Scientist: The nanobody covers a patch of acylphosphatase from Jeotgalibaca made of several loops, part of a helix and a little strand surface.

The target sequence is MENVKIVVQGKVQGVGFRYHTKTLADQIGILGTVENQSDGSVLIHASSNKEDLQTFVSQLKNKKPSFAVIDDVTVTTENDLPNYNSFKIVYP

The starting nanobody is QVQLQESGGGLVQAGGSLRLSCAASGSNIKDYAMGWYRQAPGKQREFVAISLSDESKYAGSVKGRFTISRDNAKNTVYLQMNSLEPEDTAVYYCNVDTARDDYWGQGTQVTVSA

The predicted pose of the binder on its target:
Amino acid sequence: MENVKIVVQGKVQGVGFRYHTKTLADQIGILGTVENQSDGSVLIHASSNKEDLQTFVSQLKNKKPSFAVIDDVTVTTENDLPNYNSFKIVYP
Amino acid sequence: QVQLQESGGGLVQAGGSLRLSCAASGSNIKDYAMGWYRQAPGKQREFVAISLSDESKYAGSVKGRFTISRDNAKNTVYLQMNSLEPEDTAVYYCNVDTARDDYWGQGTQVTVSA
């Protein structure tokens, strides 16, 4: 099990990206959260095995919602994420 | 806060047509991406169509058969469904992502018989 923090920058809010992210996560078996940040980016915390995390990041880029524009995807290792039992959207 | 109310579902024979409506209140839809999704029994809810401003995008399985449109004066989004097939049988949901929140309608059942 690995834990990552993923920050997605671009036109990614108000275009269905959070729901899209949850749908992909549920299909692959990713646990964690997705939320919109005040700077316009989307923050994802994701827990799974390494192969599924690689698939998840790839599909975020390649299966994005039609109106989303992804400018950058930053993935970093996290050591202290909660033990998630599902993937959920966090709202402000 | 946005509220969404779908209507227009029903039973139709294969090859037929239905028009779904989604009336919104609590905010103007002109500023947001409005979408249609559907969920068949035992399956994940899947994307059907989305409209933003004057642009529209569709799932591959419905291109050429379904048309999403808006009437901003009535604060309503529509889904015209033509050439319906049994595989289109599902509960259809209207959705808006306001960047702050996601709102969903209650769903309207579409059943396409052979």

Numbering runs sequentially along each chain, not by an antibody scheme. What are the comparisons based on?

Colleague: The structures are predicted, and every effect on binding is a computed judgment of the modelled interface, not a measurement. Each mutant is built on the best design so far, the reference, and compared with it.

Scientist: Take D102N, in CDR3. Asp102 lies against the target's Tyr91 and hydrogen-bonds to it.

Colleague: The mutant is far inferior by the score, and the model cannot place it reliably. Asparagine keeps the shape but removes the charge, so the carboxylate probably matters here.

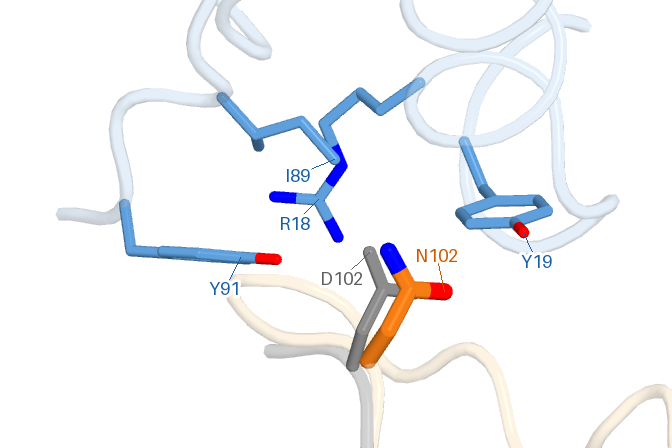
D102N, laid onto the reference pose near target Arg18 and Tyr91, with the old side chain gray, the new one orange and target residues blue. Throughout, dashed lines are the polar contacts of just the one model drawn; the text goes by what most predictions agree on, which may be fewer bonds.

Scientist: What about K57D+A99K? Lys57 in CDR2 rests on target Ser66 and Phe67. Ala99 in CDR3 touches target Gln13, and its backbone hydrogen-bonds to Arg18 and Asn36.

Colleague: Superior by the score, so this becomes the reference. Asp57 leaves Phe67 but gains a hydrogen bond to Ser66. Lys99 keeps the earlier contacts and also reaches target Gly14. Either change could account for the gain.

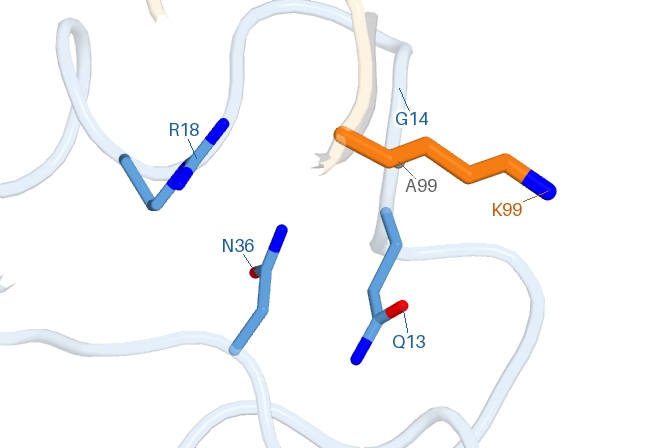
A99K beside target Gln13, Gly14, Arg18 and Asn36.

Scientist: And S51W+E55Y+K99S? In CDR2, Ser51 grazes target Phe67 and Glu55 leans on it, while Lys99 has the contacts you just described.

Colleague: By the score it is much inferior, with no trustworthy binding arrangement. Two new rings might crowd CDR2, and serine has less reach than lysine, but the three changes cannot be separated.

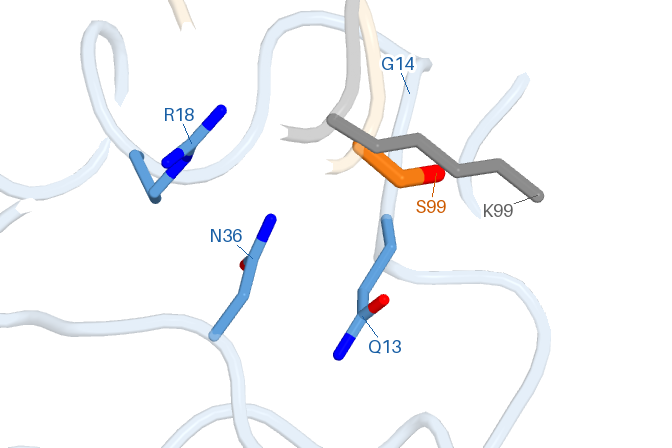
K99S with target Gln13, Gly14, Arg18 and Asn36.

Scientist: How does S56M+D101E+D102K fare? Ser56 only brushes target Phe67, Asp101 only brushes target Arg18 and Tyr91, and Asp102 bonds to Tyr91.

Colleague: It is inferior by a wide margin, and its placement is too uncertain to read contacts. I suspect Lys102, which reverses the charge near the target's positive Arg18, though the other changes may contribute.

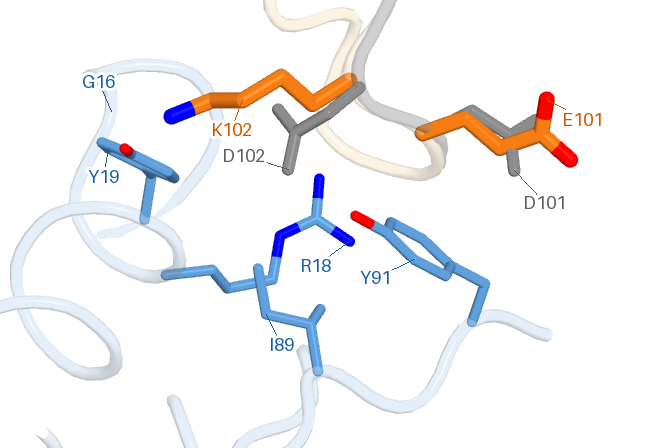
D102K and D101E, laid onto the reference pose near target Arg18, Tyr19 and Tyr91.

Scientist: Now D57L. Asp57 touches target Ser66 and hydrogen-bonds to it.

Colleague: The score rates it far inferior. Leucine contacts both Ser66 and Phe67, but its side chain cannot hydrogen-bond. Added nonpolar contact apparently does not replace the aspartate's polar interaction.

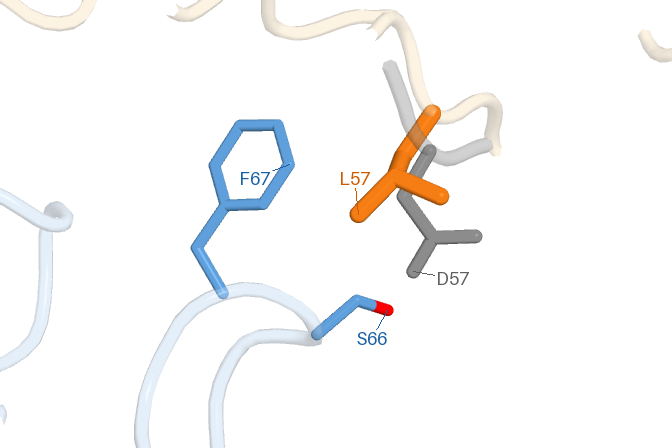
D57L next to target Ser66 and Phe67.

Scientist: What does S56H do, where the binder's serine hardly meets target Phe67?

Colleague: It is about level by the score, so the reference stays. Histidine's contact is just as faint, suggesting that this position lies at the fringe.

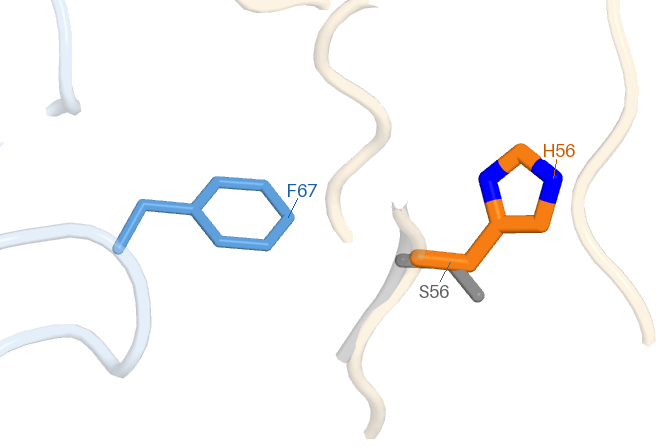
S56H near target Phe67.

Scientist: Consider L52F+D97N. Leu52 in CDR2 sits against target Phe67. Asp97 in CDR3 touches target Gly14 and Gly16, hydrogen-bonds to the Gly16 backbone and forms a salt bridge with Arg18.

Colleague: That mutant is greatly inferior by the score. Phe52 still meets Phe67, and Asn97 bonds to the backbone of target Val15 and Gly16, but the salt bridge is gone. The binder's Gln44 also switches its hydrogen bond from target Gln27 to Asp26. The lost charge is a plausible cause, although the bulkier Phe52 could share the blame.

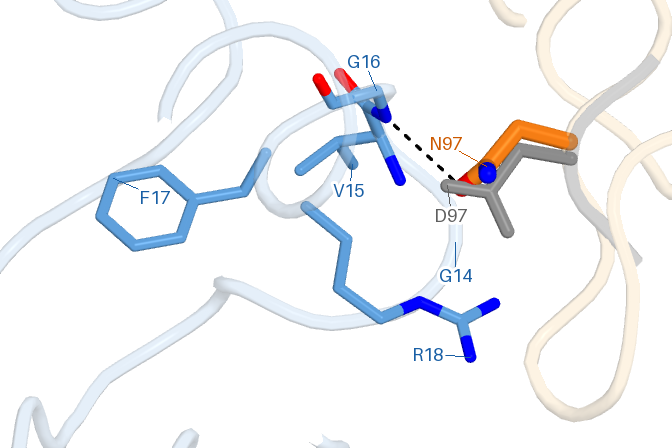
D97N among target Gly14, Val15, Gly16 and Arg18.

Scientist: And E55D+D57S+D102N? Glu55 contacts target Phe67, while Asp57 and Asp102 touch and bond to target Ser66 and Tyr91, respectively.

Colleague: Inferior by the score. Asp55 stays on Phe67, Ser57 keeps only the hydrogen bond, and Asn102 touches Tyr91 without bonding to it. That fits a preference for aspartate at 102, though the contacts don't explain why the setback is milder than with D102N alone in the starting design.

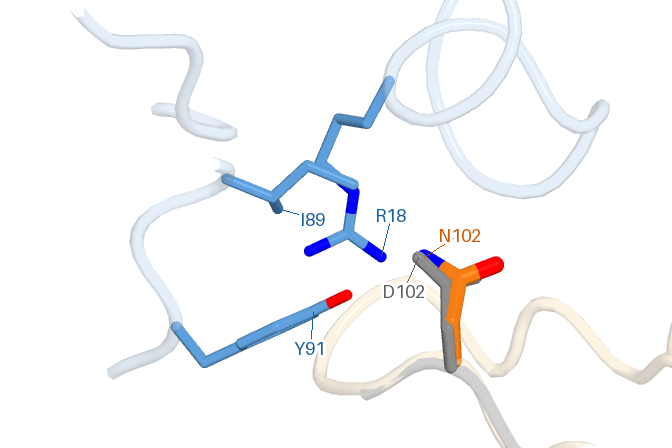
D102N with target Arg18, Ile89 and Tyr91.

Scientist: What about I50F+D57Q? Ile50 in CDR2 rests on target Phe67, and Asp57 bonds to target Ser66.

Colleague: The pair is inferior to the reference by the score. Yet Phe50 adds contact with target Val15, and Gln57 keeps the Ser66 bond while reaching Phe67. The contacts offer no clear reason. Aspartate's charge or short length may matter at 57, or the two larger side chains may fit poorly together.

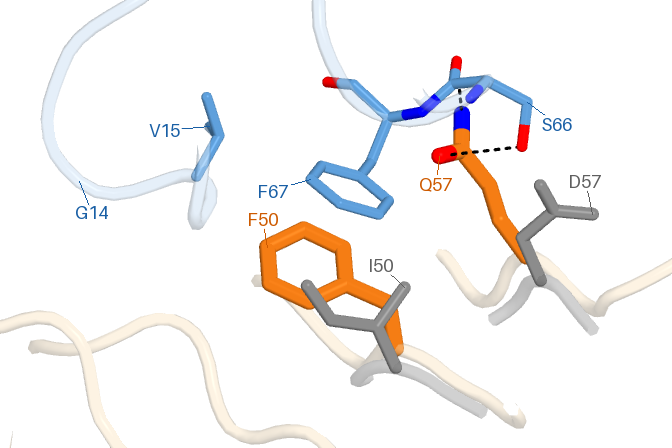
I50F and D57Q around target Val15, Ser66 and Phe67.

Scientist: Suppose the only change is I50Y, replacing that same isoleucine against target Phe67.

Colleague: The score is essentially unchanged, and Ile50 stays. Tyrosine also lies against Phe67, so a ring seems tolerated here without adding anything.

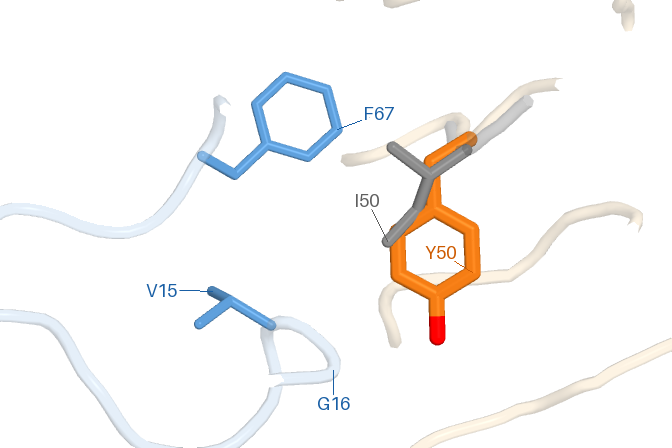
I50Y near target Val15, Gly16 and Phe67.

Scientist: In CDR1, Ala33 makes only faint contact with target Gly14 and Val15. How does A33T compare?

Colleague: Roughly equal by the score, so it is not kept. Threonine bonds to the Gly14 backbone and rests on Val15. Perhaps the new bond only repays the cost of taking those polar groups out of water.

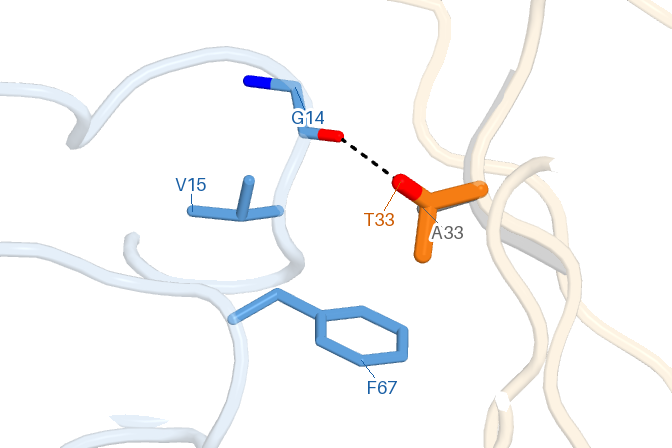
A33T beside target Gly14, Val15 and Phe67.

Scientist: Take I50V+D102Y, with Ile50 on target Phe67 and Asp102 bonded to target Tyr91.

Colleague: It comes out far inferior by the score. Val50 keeps its contact. Tyr102 leaves Tyr91, bonds to the backbone of target Gly16, Arg18 and Tyr19, and touches Ile89. Elsewhere, the binder's Gln44 loses its bond to target Gln27, and its Arg100 loses contact with target Pro92. The new contacts seem not to make up for the missing carboxylate and these shifts, though Val50 is not tested alone.

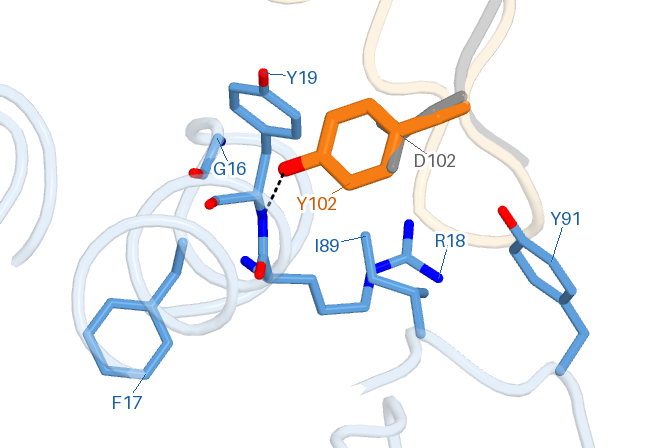
D102Y among target Gly16, Arg18, Tyr19, Ile89 and Tyr91.

Scientist: What happens with D101Y? Asp101 just skims target Arg18 and Tyr91.

Colleague: This one is superior by the score and becomes the reference. Tyr101 settles against Tyr91, so an aromatic contact likely gives the position a use it lacked, while Asp102 remains next door.

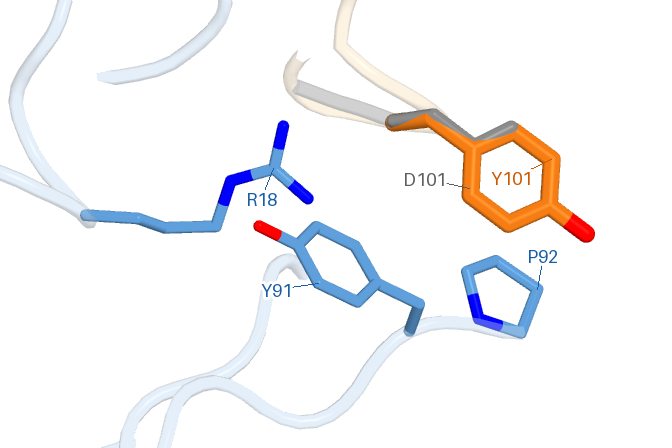
D101Y near target Arg18, Tyr91 and Pro92.

Scientist: And A33L+M34A+I50T? Ala33 grazes target Gly14 and Val15, its CDR1 neighbor Met34 has no consistent target contact, and Ile50 meets target Phe67.

Colleague: The score finds it superior, and all three changes carry forward. Leu33 lies against Val15 and Phe67, Thr50 keeps the Phe67 contact, and Ala34 stays out of the interface. The binder's Asp97 stops resting on target Gly16 but still bonds to it. Leucine may fill a nonpolar gap, with the smaller threonine making room, but no change is isolated.

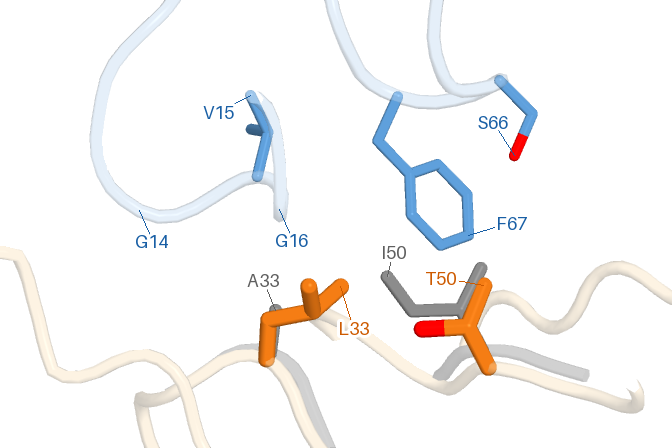
A33L and I50T with target Gly14, Val15 and Phe67.

Scientist: How about S51K+D57G+D97Q? Ser51 brushes target Phe67 and Asp57 bonds to target Ser66. Asp97 touches target Gly14, bonds to Gly16 and pairs with Arg18.

Colleague: Markedly inferior by the score. Lys51 and Gly57 scarcely reach Phe67, and the Ser66 bond disappears. Gln97 keeps the Gly16 bond but loses the salt bridge, and both it and the binder's Lys99 are now off Gly14. Removing either aspartate could explain the drop.

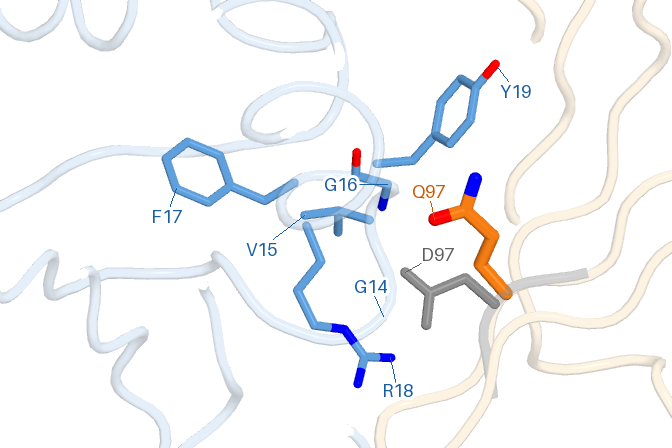
D97Q near target Gly14, Gly16 and Arg18.

Scientist: And L52P, where the binder's leucine sits against target Phe67?

Colleague: By the score, it is far inferior. Pro52 still touches Phe67 and the binder's Asp57 now does too, but Leu33 loses that contact. Proline restricts the backbone and lacks an amide hydrogen, so it may distort CDR2 and disturb the fit around the ring.

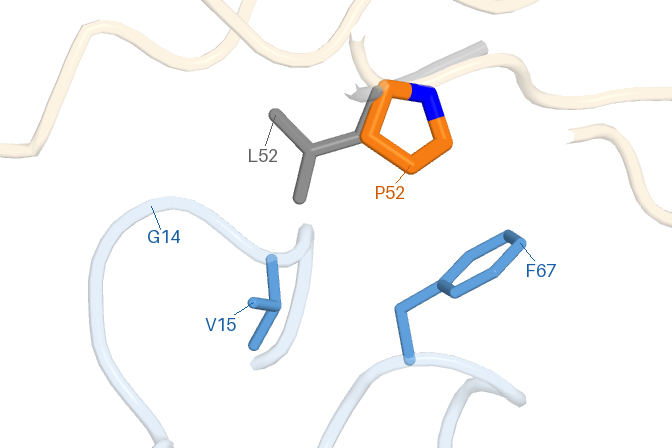
L52P with target Gly14, Val15 and Phe67.

Scientist: Which design is best overall?

Colleague: The one carrying A33L+M34A+I50T+K57D+A99K+D101Y. It is far superior to the start by the score, and its interface is predicted with confidence. In that model, the binder's Asp102 also forms a salt bridge with target Arg18.

Its sequence is QVQLQESGGGLVQAGGSLRLSCAASGSNIKDYLAGWYRQAPGKQREFVATSLSDESDYAGSVKGRFTISRDNAKNTVYLQMNSLEPEDTAVYYCNVDTKRYDYWGQGTQVTVSA

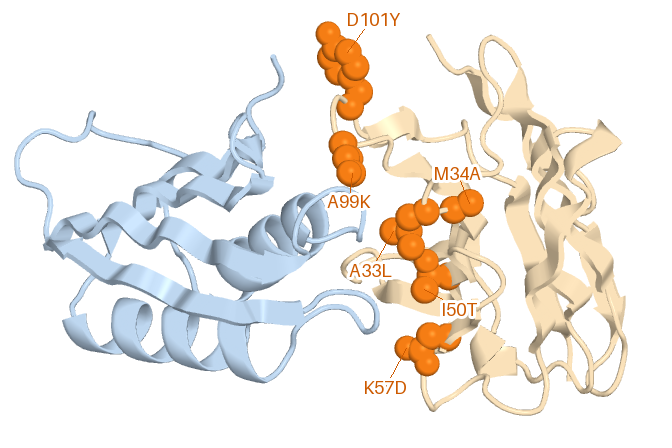
The final complex, with the target pale blue, the binder pale orange and the side chains that differ from the start as orange spheres.

Scientist: So what does this target want from a binder?

Colleague: The predictions favor aspartates at binder positions 97 and 102 to pair with target Arg18 and bond to Gly16 and Tyr91, with tyrosine at 101 against Tyr91. The evidence is more direct for 102, since 97 never changes alone. They also favor a short, acidic hydrogen-bond partner at 57 for target Ser66, and leucines at 33 and 52 around target Phe67, with 33 also covering Val15. Position 50 accepts several side chains.

The backbone at binder positions 99 and 100 bonds to target Arg18, and Lys99 reaches Gln13, Gly14 and Asn36. In the framework, Tyr37 and Trp104 rest on target Tyr19, and Gln44 bonds to Thr23 and Gln27, though none of those three binder residues is varied.

For predicted binding, avoid removing the acids near Arg18, leucine at 57 and proline at 52, and don't assume that extra contacts alone make a design superior.